The target is the ribosomal silencing factor RsfS from Egibacter rhizosphaerae: MPARRVLDEAAAAAAAKQGQDLRALDLAELLGLTDYFLLLSATSERQLSTILDEVERRVREIGRRPDRREGTADSGWVVIDYGDVVVHAFLEEQRGFYALERLWADAPDVPLAVSASAR

The starting design is a 73-residue minibinder: MIILSEKQKIQVTRVLIYIFLNEKKGHNIGPFSRIKRYVFFLAEKNPEMKKVFEKIKNASIEELEKLKKEYGV

Structure prediction before any mutation:
């Protein structure tokens, strides 16, 4: 299963559960760590958990399981690591605090078909 | 030995600054454990980055804040 299919499915899943500020970064040329980051925000711990469960459910339907799931909703940052795609789900405050997008500012944006308002 | 481009070396340095600055401040660097292990592996296997790693590992919070601004972290 190509990394882009996993990325797009995860983004669609997050949008379907009202995930906000969806952003994908292309990491392939920076470190060889992974191909894509998907970043998203949630407004509550409950929504964060709902988004993450939907992501895992839909990505499982295309035949992929995470290598790891790390963090907790109450900490405000959870990671689902598929290897070639890493999903970063934040509460809004924690997204600004950790500033992961600044850390990876040289990574190109990846256009996503979904938007938070459309799904 | 692992060969890294100049862009890759800059990114390794940025991630090292991020990790050590947050850890010295007592901040959780988040749950993405694979990034720390991978970047430490790259630093260990590239001679220039090994020197950078030791500099950053031993740096004070004040020195790391200066590096943070320098590298745009």
């Amino acid at each position: 299963m190509p990394a882009r299919r996993v990325l797009d499915e995860a983004a669609a899943a997050a949008a379907a559960k009202q995930g906000q500020d969806l952003r994908a970064l292309d990491l392939a040329e920076l470190l060889g760590l992974t191909d894509y980051f998907l970043l998203l925000s949630a407004t509550s711990e409950r929504q964060l958990s709902t988004i993450l469960d939907e992501v895992e459910r839909r990505v499982r339907e295309i035949g992929r399981r995470p290598d790891r799931r790390e963090g907790t909703a109450d900490s405000g940052w959870v990671v689902i690591d598929y290897g070639d795609v890493v999903v970063h789900a934040f509460l809004e405050e924690q997204r600004g605090f950790y500033a992961l997008e600044r850390l990876w500012a040289d990574a190109p944006d990846v256009p996503l078909a979904v938007s938070a308002s459309a799904r | 030995m692992i060969i890294l481009s100049e862009k890759q070396k800059i990114q390794v340095t940025r991630v090292l600054i991020y990790i050590f600055l947050n850890e010295k401040k007592g901040h959780n660097i988040g749950p993405f454990s694979r990034i720390k292990r991978y970047v430490f592996f790259l630093a260990e296997k590239n001679p220039e980055m090994k020197k950078v790693f030791e500099k950053i590992k031993n740096a004070s919070i004040e020195e790391l804040e200066k590096l943070k601004k320098e590298y745009g972290v």

The site on the target combines greasy side chains (L30, L31, L33, L103, W104), aromatics (W77, F97, Y98) and charges (R68, E70, D81, D106). The binder meets it with two helices and the loop between them. Every structure and outcome here comes from computational prediction, with nothing measured.

## Trial 1: S33A/R34F

Problem: Is the S33A/R34F variant predicted to bind better or worse than the starting design?

Solution: Better. In the binder's second helix, S33 hydrogen-bonds to target E70, while R34 forms a salt bridge with target D81 and hydrogen-bonds to the target backbone. Those bonds all go. The alanine makes no lasting contact, and the phenylalanine lies against target L33 and R68. An aromatic ring may suit that leucine and the arginine's long stem, but neither edit can take the credit alone. Both enter the running best.

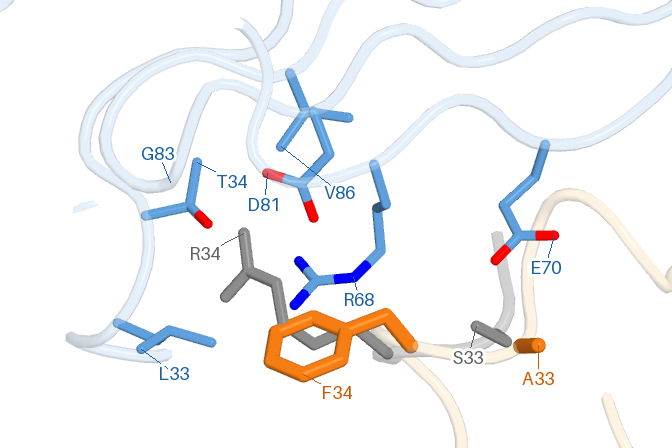
S33A/R34F near target L33, R68, E70 and D81, with old side chains gray, new ones orange and target residues blue. Dashes in these pictures mark polar contacts in a single prediction; some don't hold up in repeat predictions, and the text doesn't count them.

## Trial 2: N22H

Problem: Would the N22H variant be preferred over the running best for engaging the target?

Solution: Yes, it is predicted to bind better. Binder N22, in the first helix, only grazes target Y98. Histidine rests against it, and binder Y18 picks up contact with the same tyrosine. A flat ring probably covers this aromatic surface better than a small amide. N22H is carried forward.

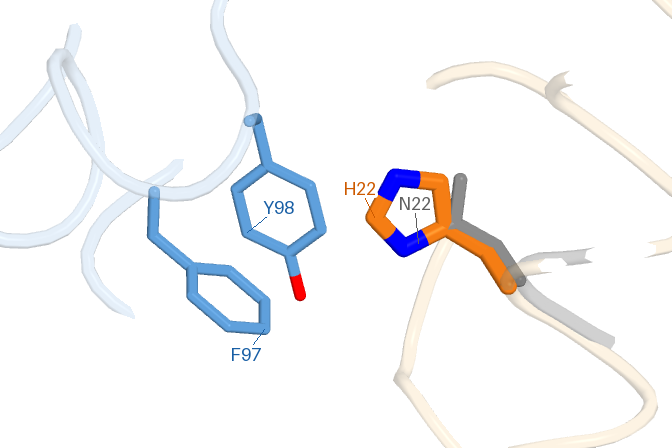
N22H beside target F97 and Y98.

## Trial 3: H27Y/Y38D

Problem: Put plainly, does H27Y/Y38D help or harm predicted binding?

Solution: It harms. In the binder's loop, either ring at position 27 touches target F97. In the second helix, aspartate 38 gives up the tyrosine's packing and backbone hydrogen bond with target L31, keeps target L33 and bonds to target T34. Binder Y18 and I29 also lose touch with target Y98. That thinner aromatic packing may matter, but the edits' effects cannot be separated. Both are dropped.

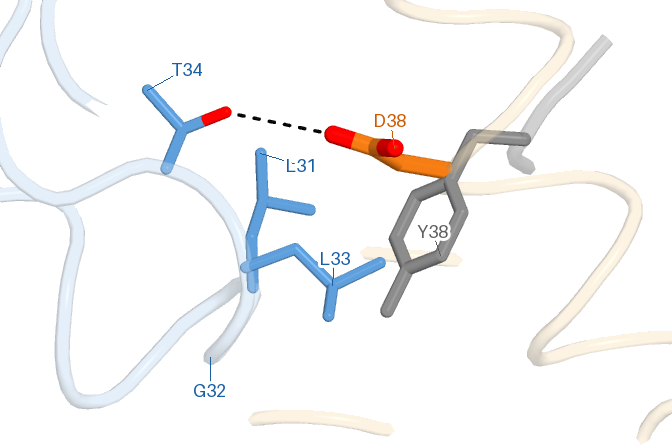
Y38D with target L31, G32, L33 and T34.

## Trial 4: Q8S/F34E

Problem: Should Q8S/F34E bind better or worse than the running best?

Solution: Neither; the prediction is about the same. In the binder's first helix, serine 8 replaces packing against target L30 with a hydrogen bond to its backbone. Glutamate 34 leaves target L33 but forms a salt bridge with target R68. The new polar bonds may offset the lost packing. The running best stays.

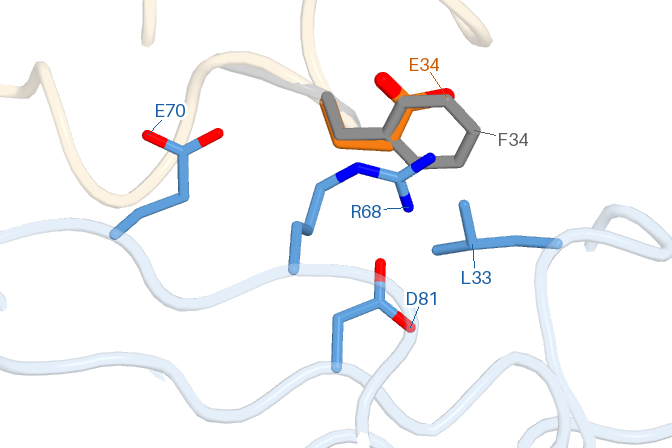
F34E among target L33, R68, E70 and D81.

## Trial 5: Y38E

Problem: Would the predictions prefer Y38E to the running best?

Solution: No; neither is expected to bind better. Glutamate still reaches target L33, though it loses the tyrosine's packing and hydrogen bond with target L31. Those contacts therefore look dispensable, and their loss alone is unlikely to explain trial 3. The binder keeps Y38.

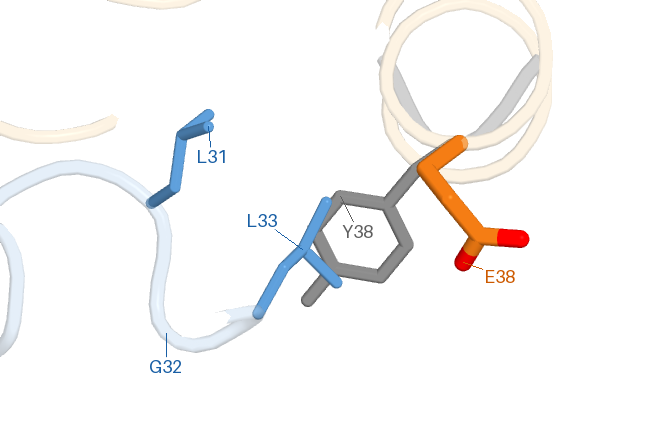
Y38E next to target L31, G32 and L33.

## Trial 6: R14E/F34E

Problem: Is R14E/F34E expected to help or harm binding?

Solution: It harms predicted binding greatly. Binder R14, in the first helix, forms a salt bridge with target D106, whereas glutamate there merely brushes target L103. Glutamate 34 again pairs with target R68. Since F34E was tolerated alongside Q8S, suspicion falls on R14E, which removes a salt bridge and puts an acid near an acid. Neither edit is kept.

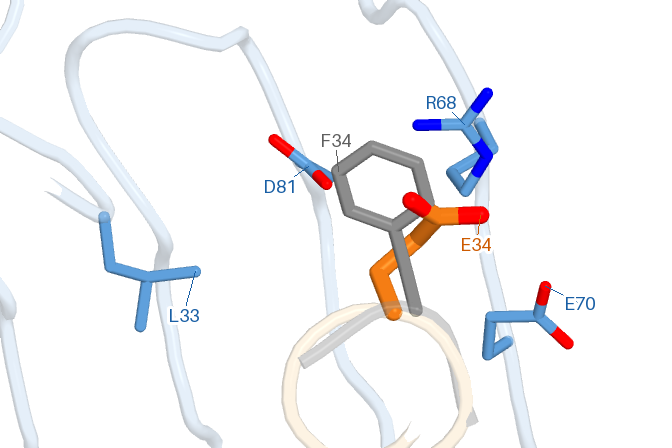
F34E with target L33, R68, E70 and D81.

## Trial 7: F34Q

Problem: Is F34Q modelled to bind better or worse than the running best?

Solution: Neither; about the same. Glutamine stays against target R68 and lets go of target L33. Position 34 apparently needs no ring, so the gain in trial 1 may owe more to removing the arginine or to S33A. The binder retains F34.

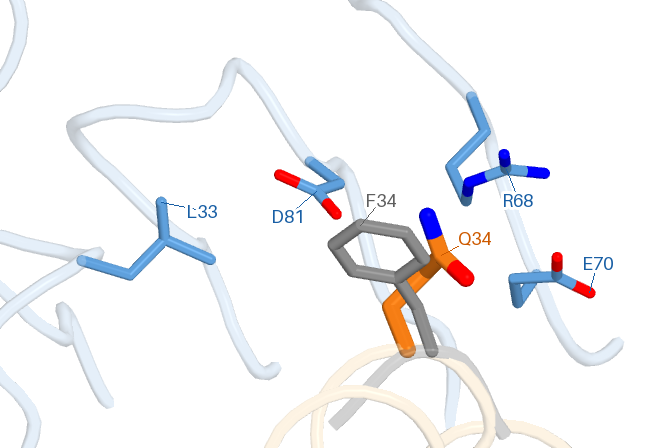
F34Q near target L33, R68, E70 and D81.

## Trial 8: N28K

Problem: Would N28K be favored over the running best?

Solution: No, the running best is predicted to bind better. This binder loop residue hydrogen-bonds to target Y98 through its backbone, and lysine preserves that bond. Small shifts elsewhere do not explain the decline. Asparagine may support the loop's shape, and it stays.

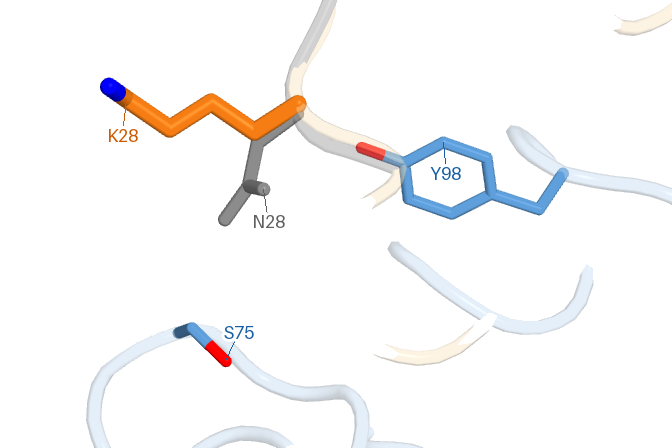
N28K with target S75 and Y98.

## Trial 9: I35F

Problem: Does I35F help or harm binding in the prediction?

Solution: It harms. Binder I35, in the second helix, touches target F37. Phenylalanine also reaches target W77, L100 and W104, but its binder neighbor F34 loses target L33 and R68. The bulkier ring may push the helix out of position, so extra hydrophobic contact need not mean a better fit. The edit is discarded.

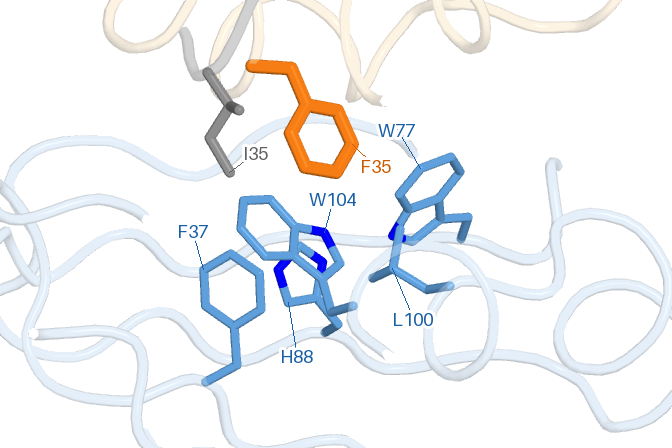
I35F among target F37, W77, H88, L100 and W104.

## Trial 10: Y18W

Problem: Is Y18W predicted to bind better or worse than the running best?

Solution: Better. Binder Y18, in the first helix, sits against target Y98, L100 and L103 and hydrogen-bonds to the backbone of that Y98. Tryptophan keeps all of this and extends to target W77, while binder H22 gains target F97. The larger ring probably fills this hydrophobic patch more fully while still supplying a hydrogen-bond donor. Y18W joins the running best.

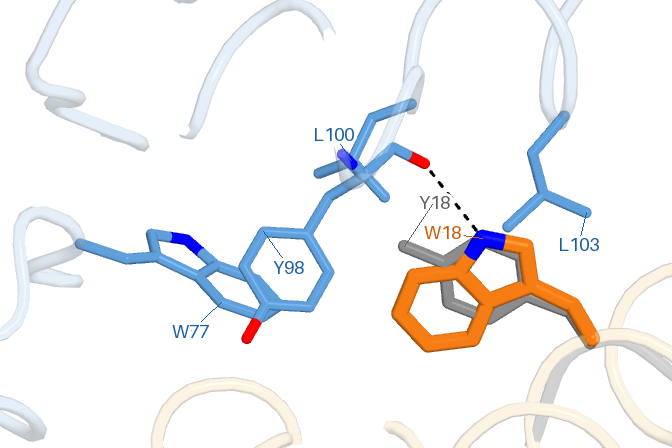
Y18W with target W77, Y98, L100 and L103.

## Trial 11: Q11R

Problem: Would the Q11R variant be preferred for engaging the target?

Solution: No, the running best has stronger predicted binding. Binder Q11, in the first helix, touches target L30 and W104 and hydrogen-bonds to the backbone of target L103. Arginine loses the tryptophan contact and that bond, gains target L31, and takes over target D106 from binder R14. It seems to abandon useful packing only to compete for an existing salt bridge. The glutamine stays.

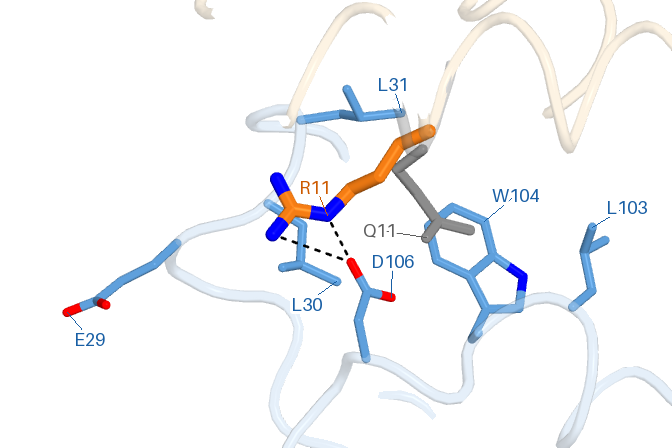
Q11R near target L30, L31, L103, W104 and D106.

## Trial 12: G30A/F34Y

Problem: Plainly, does G30A/F34Y help or harm predicted binding?

Solution: Neither, really. At the start of the binder's second helix, alanine 30 skims target E70 just as glycine does. Tyrosine 34 meets target L33 and R68 just as phenylalanine does. The added methyl and hydroxyl find no new partners, and neither edit is adopted.

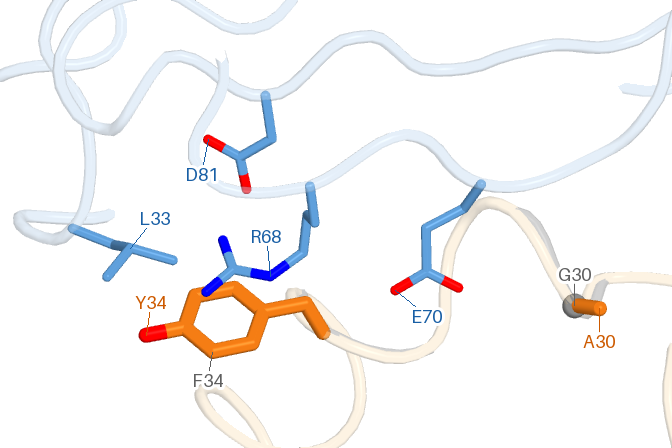
G30A/F34Y beside target L33, R68, E70 and D81.

## Trial 13: P31D

Problem: Is P31D expected to bind better or worse than the running best?

Solution: Far worse. Binder P31, early in the second helix, nestles against target G71, W77 and V79. Aspartate gains a hydrogen bond to target S75 but loses the valine, and binder I29 comes away from target W77. A charge is probably costly on this greasy surface, especially near acidic target E70. The proline remains.

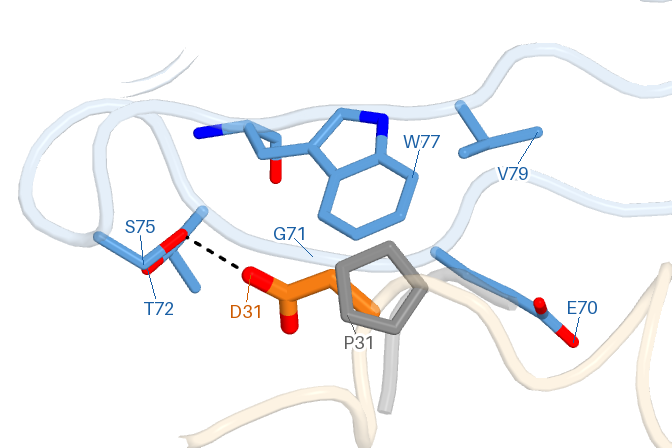
P31D with target E70, G71, S75, W77 and V79.

## Trial 14: Q11L

Problem: Would Q11L be preferred over the running best?

Solution: No; neither is predicted to bind better. Leucine loses the hydrogen bond to target L103 but keeps target L30 and W104 and adds target L31. The salt bridge from binder R14 to target D106 disappears here too, so its loss alone seems insufficient to explain trials 6 and 11. Leucine's hydrophobic packing may compensate in a way arginine cannot. The running best is unchanged.

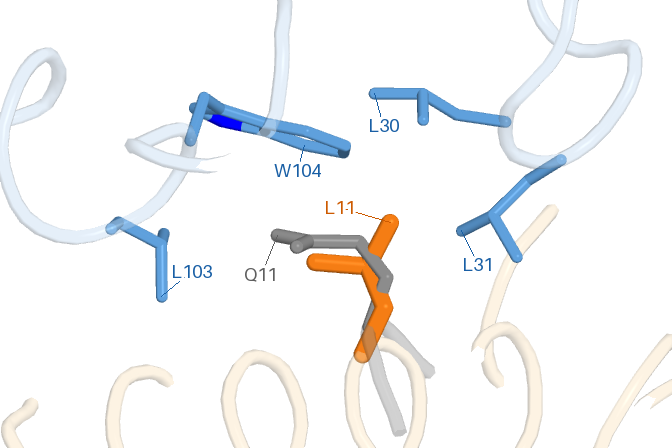
Q11L among target L30, L31, L103 and W104.

## Trial 15: P31H

Problem: Does P31H help or harm modelled binding?

Solution: It harms. Histidine keeps target W77 and V79, trades target G71 for E70, and hydrogen-bonds to the tryptophan's backbone. Binder I29 again loses target W77. Proline's compact, rigid ring may be what seats the adjoining loop. P31H is set aside.

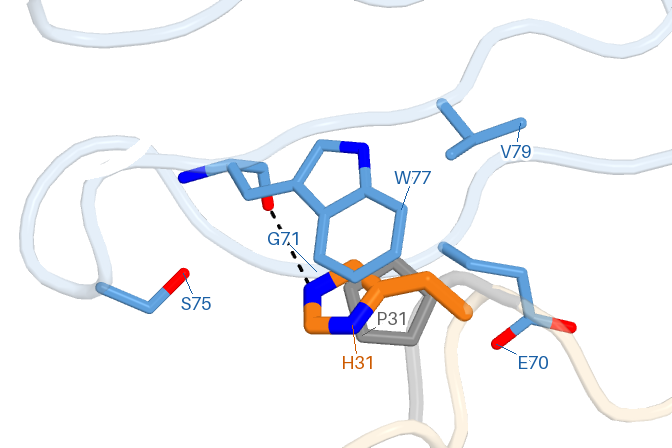
P31H near target E70, G71, W77 and V79.

## Trial 16: P31V/F34W

Problem: Is P31V/F34W predicted to bind better or worse than the running best?

Solution: Worse. Valine 31 touches target E70, W77 and V79 but loses target G71. Tryptophan 34 adds target D81 and V86 to the phenylalanine's contacts. As with every proline replacement tried, binder I29 parts from target W77, which points toward P31V, though F34W may contribute. Neither is kept.

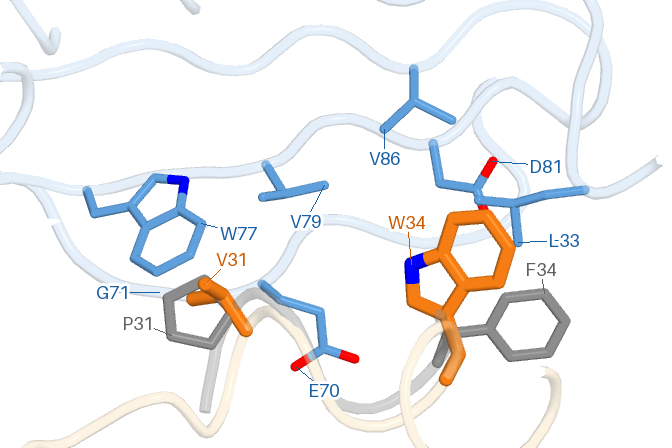
P31V/F34W with target L33, E70, W77, V79, D81 and V86.

## What this target wants

The best design overall carries Y18W/N22H/S33A/R34F. It is predicted to bind far better than the start, with a confidently modelled interface.

Its sequence is: MIILSEKQKIQVTRVLIWIFLHEKKGHNIGPFAFIKRYVFFLAEKNPEMKKVFEKIKNASIEELEKLKKEYGV

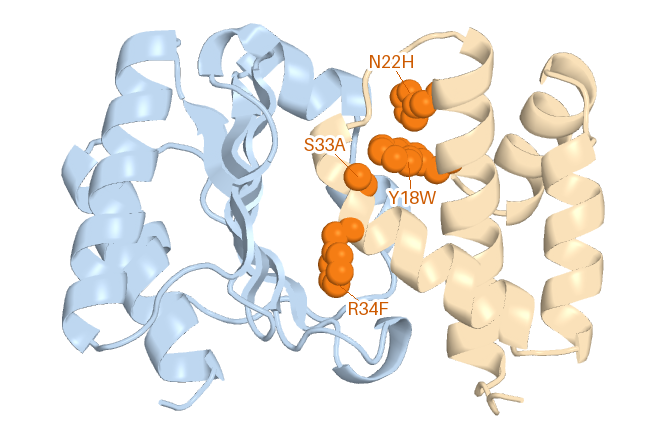
The final complex, with the target pale blue, the binder pale orange and side chains that differ from the start as orange spheres.

The predictions favor rings over the target's aromatic patch: tryptophan at binder position 18, spanning target W77, Y98, L100 and L103, and histidine at 22, against target F97 and Y98. They also favor keeping binder P31 against target W77 and V79, isoleucine at 35 and asparagine at 28.

Along the binder's first helix, position 11 does well with glutamine or leucine touching target W104, and position 14 is best left as arginine facing target D106. In the second helix, A33 with F34 is favored over the original pair, although 34 also accepts glutamine and 38 accepts glutamate.

The predictions argue against replacing binder P31, above all with aspartate, and against arginine at 11, lysine at 28, phenylalanine at 35 and, probably, an acid at 14. Extra bulk appears to pay where it extends the existing contacts without dislodging its neighbors.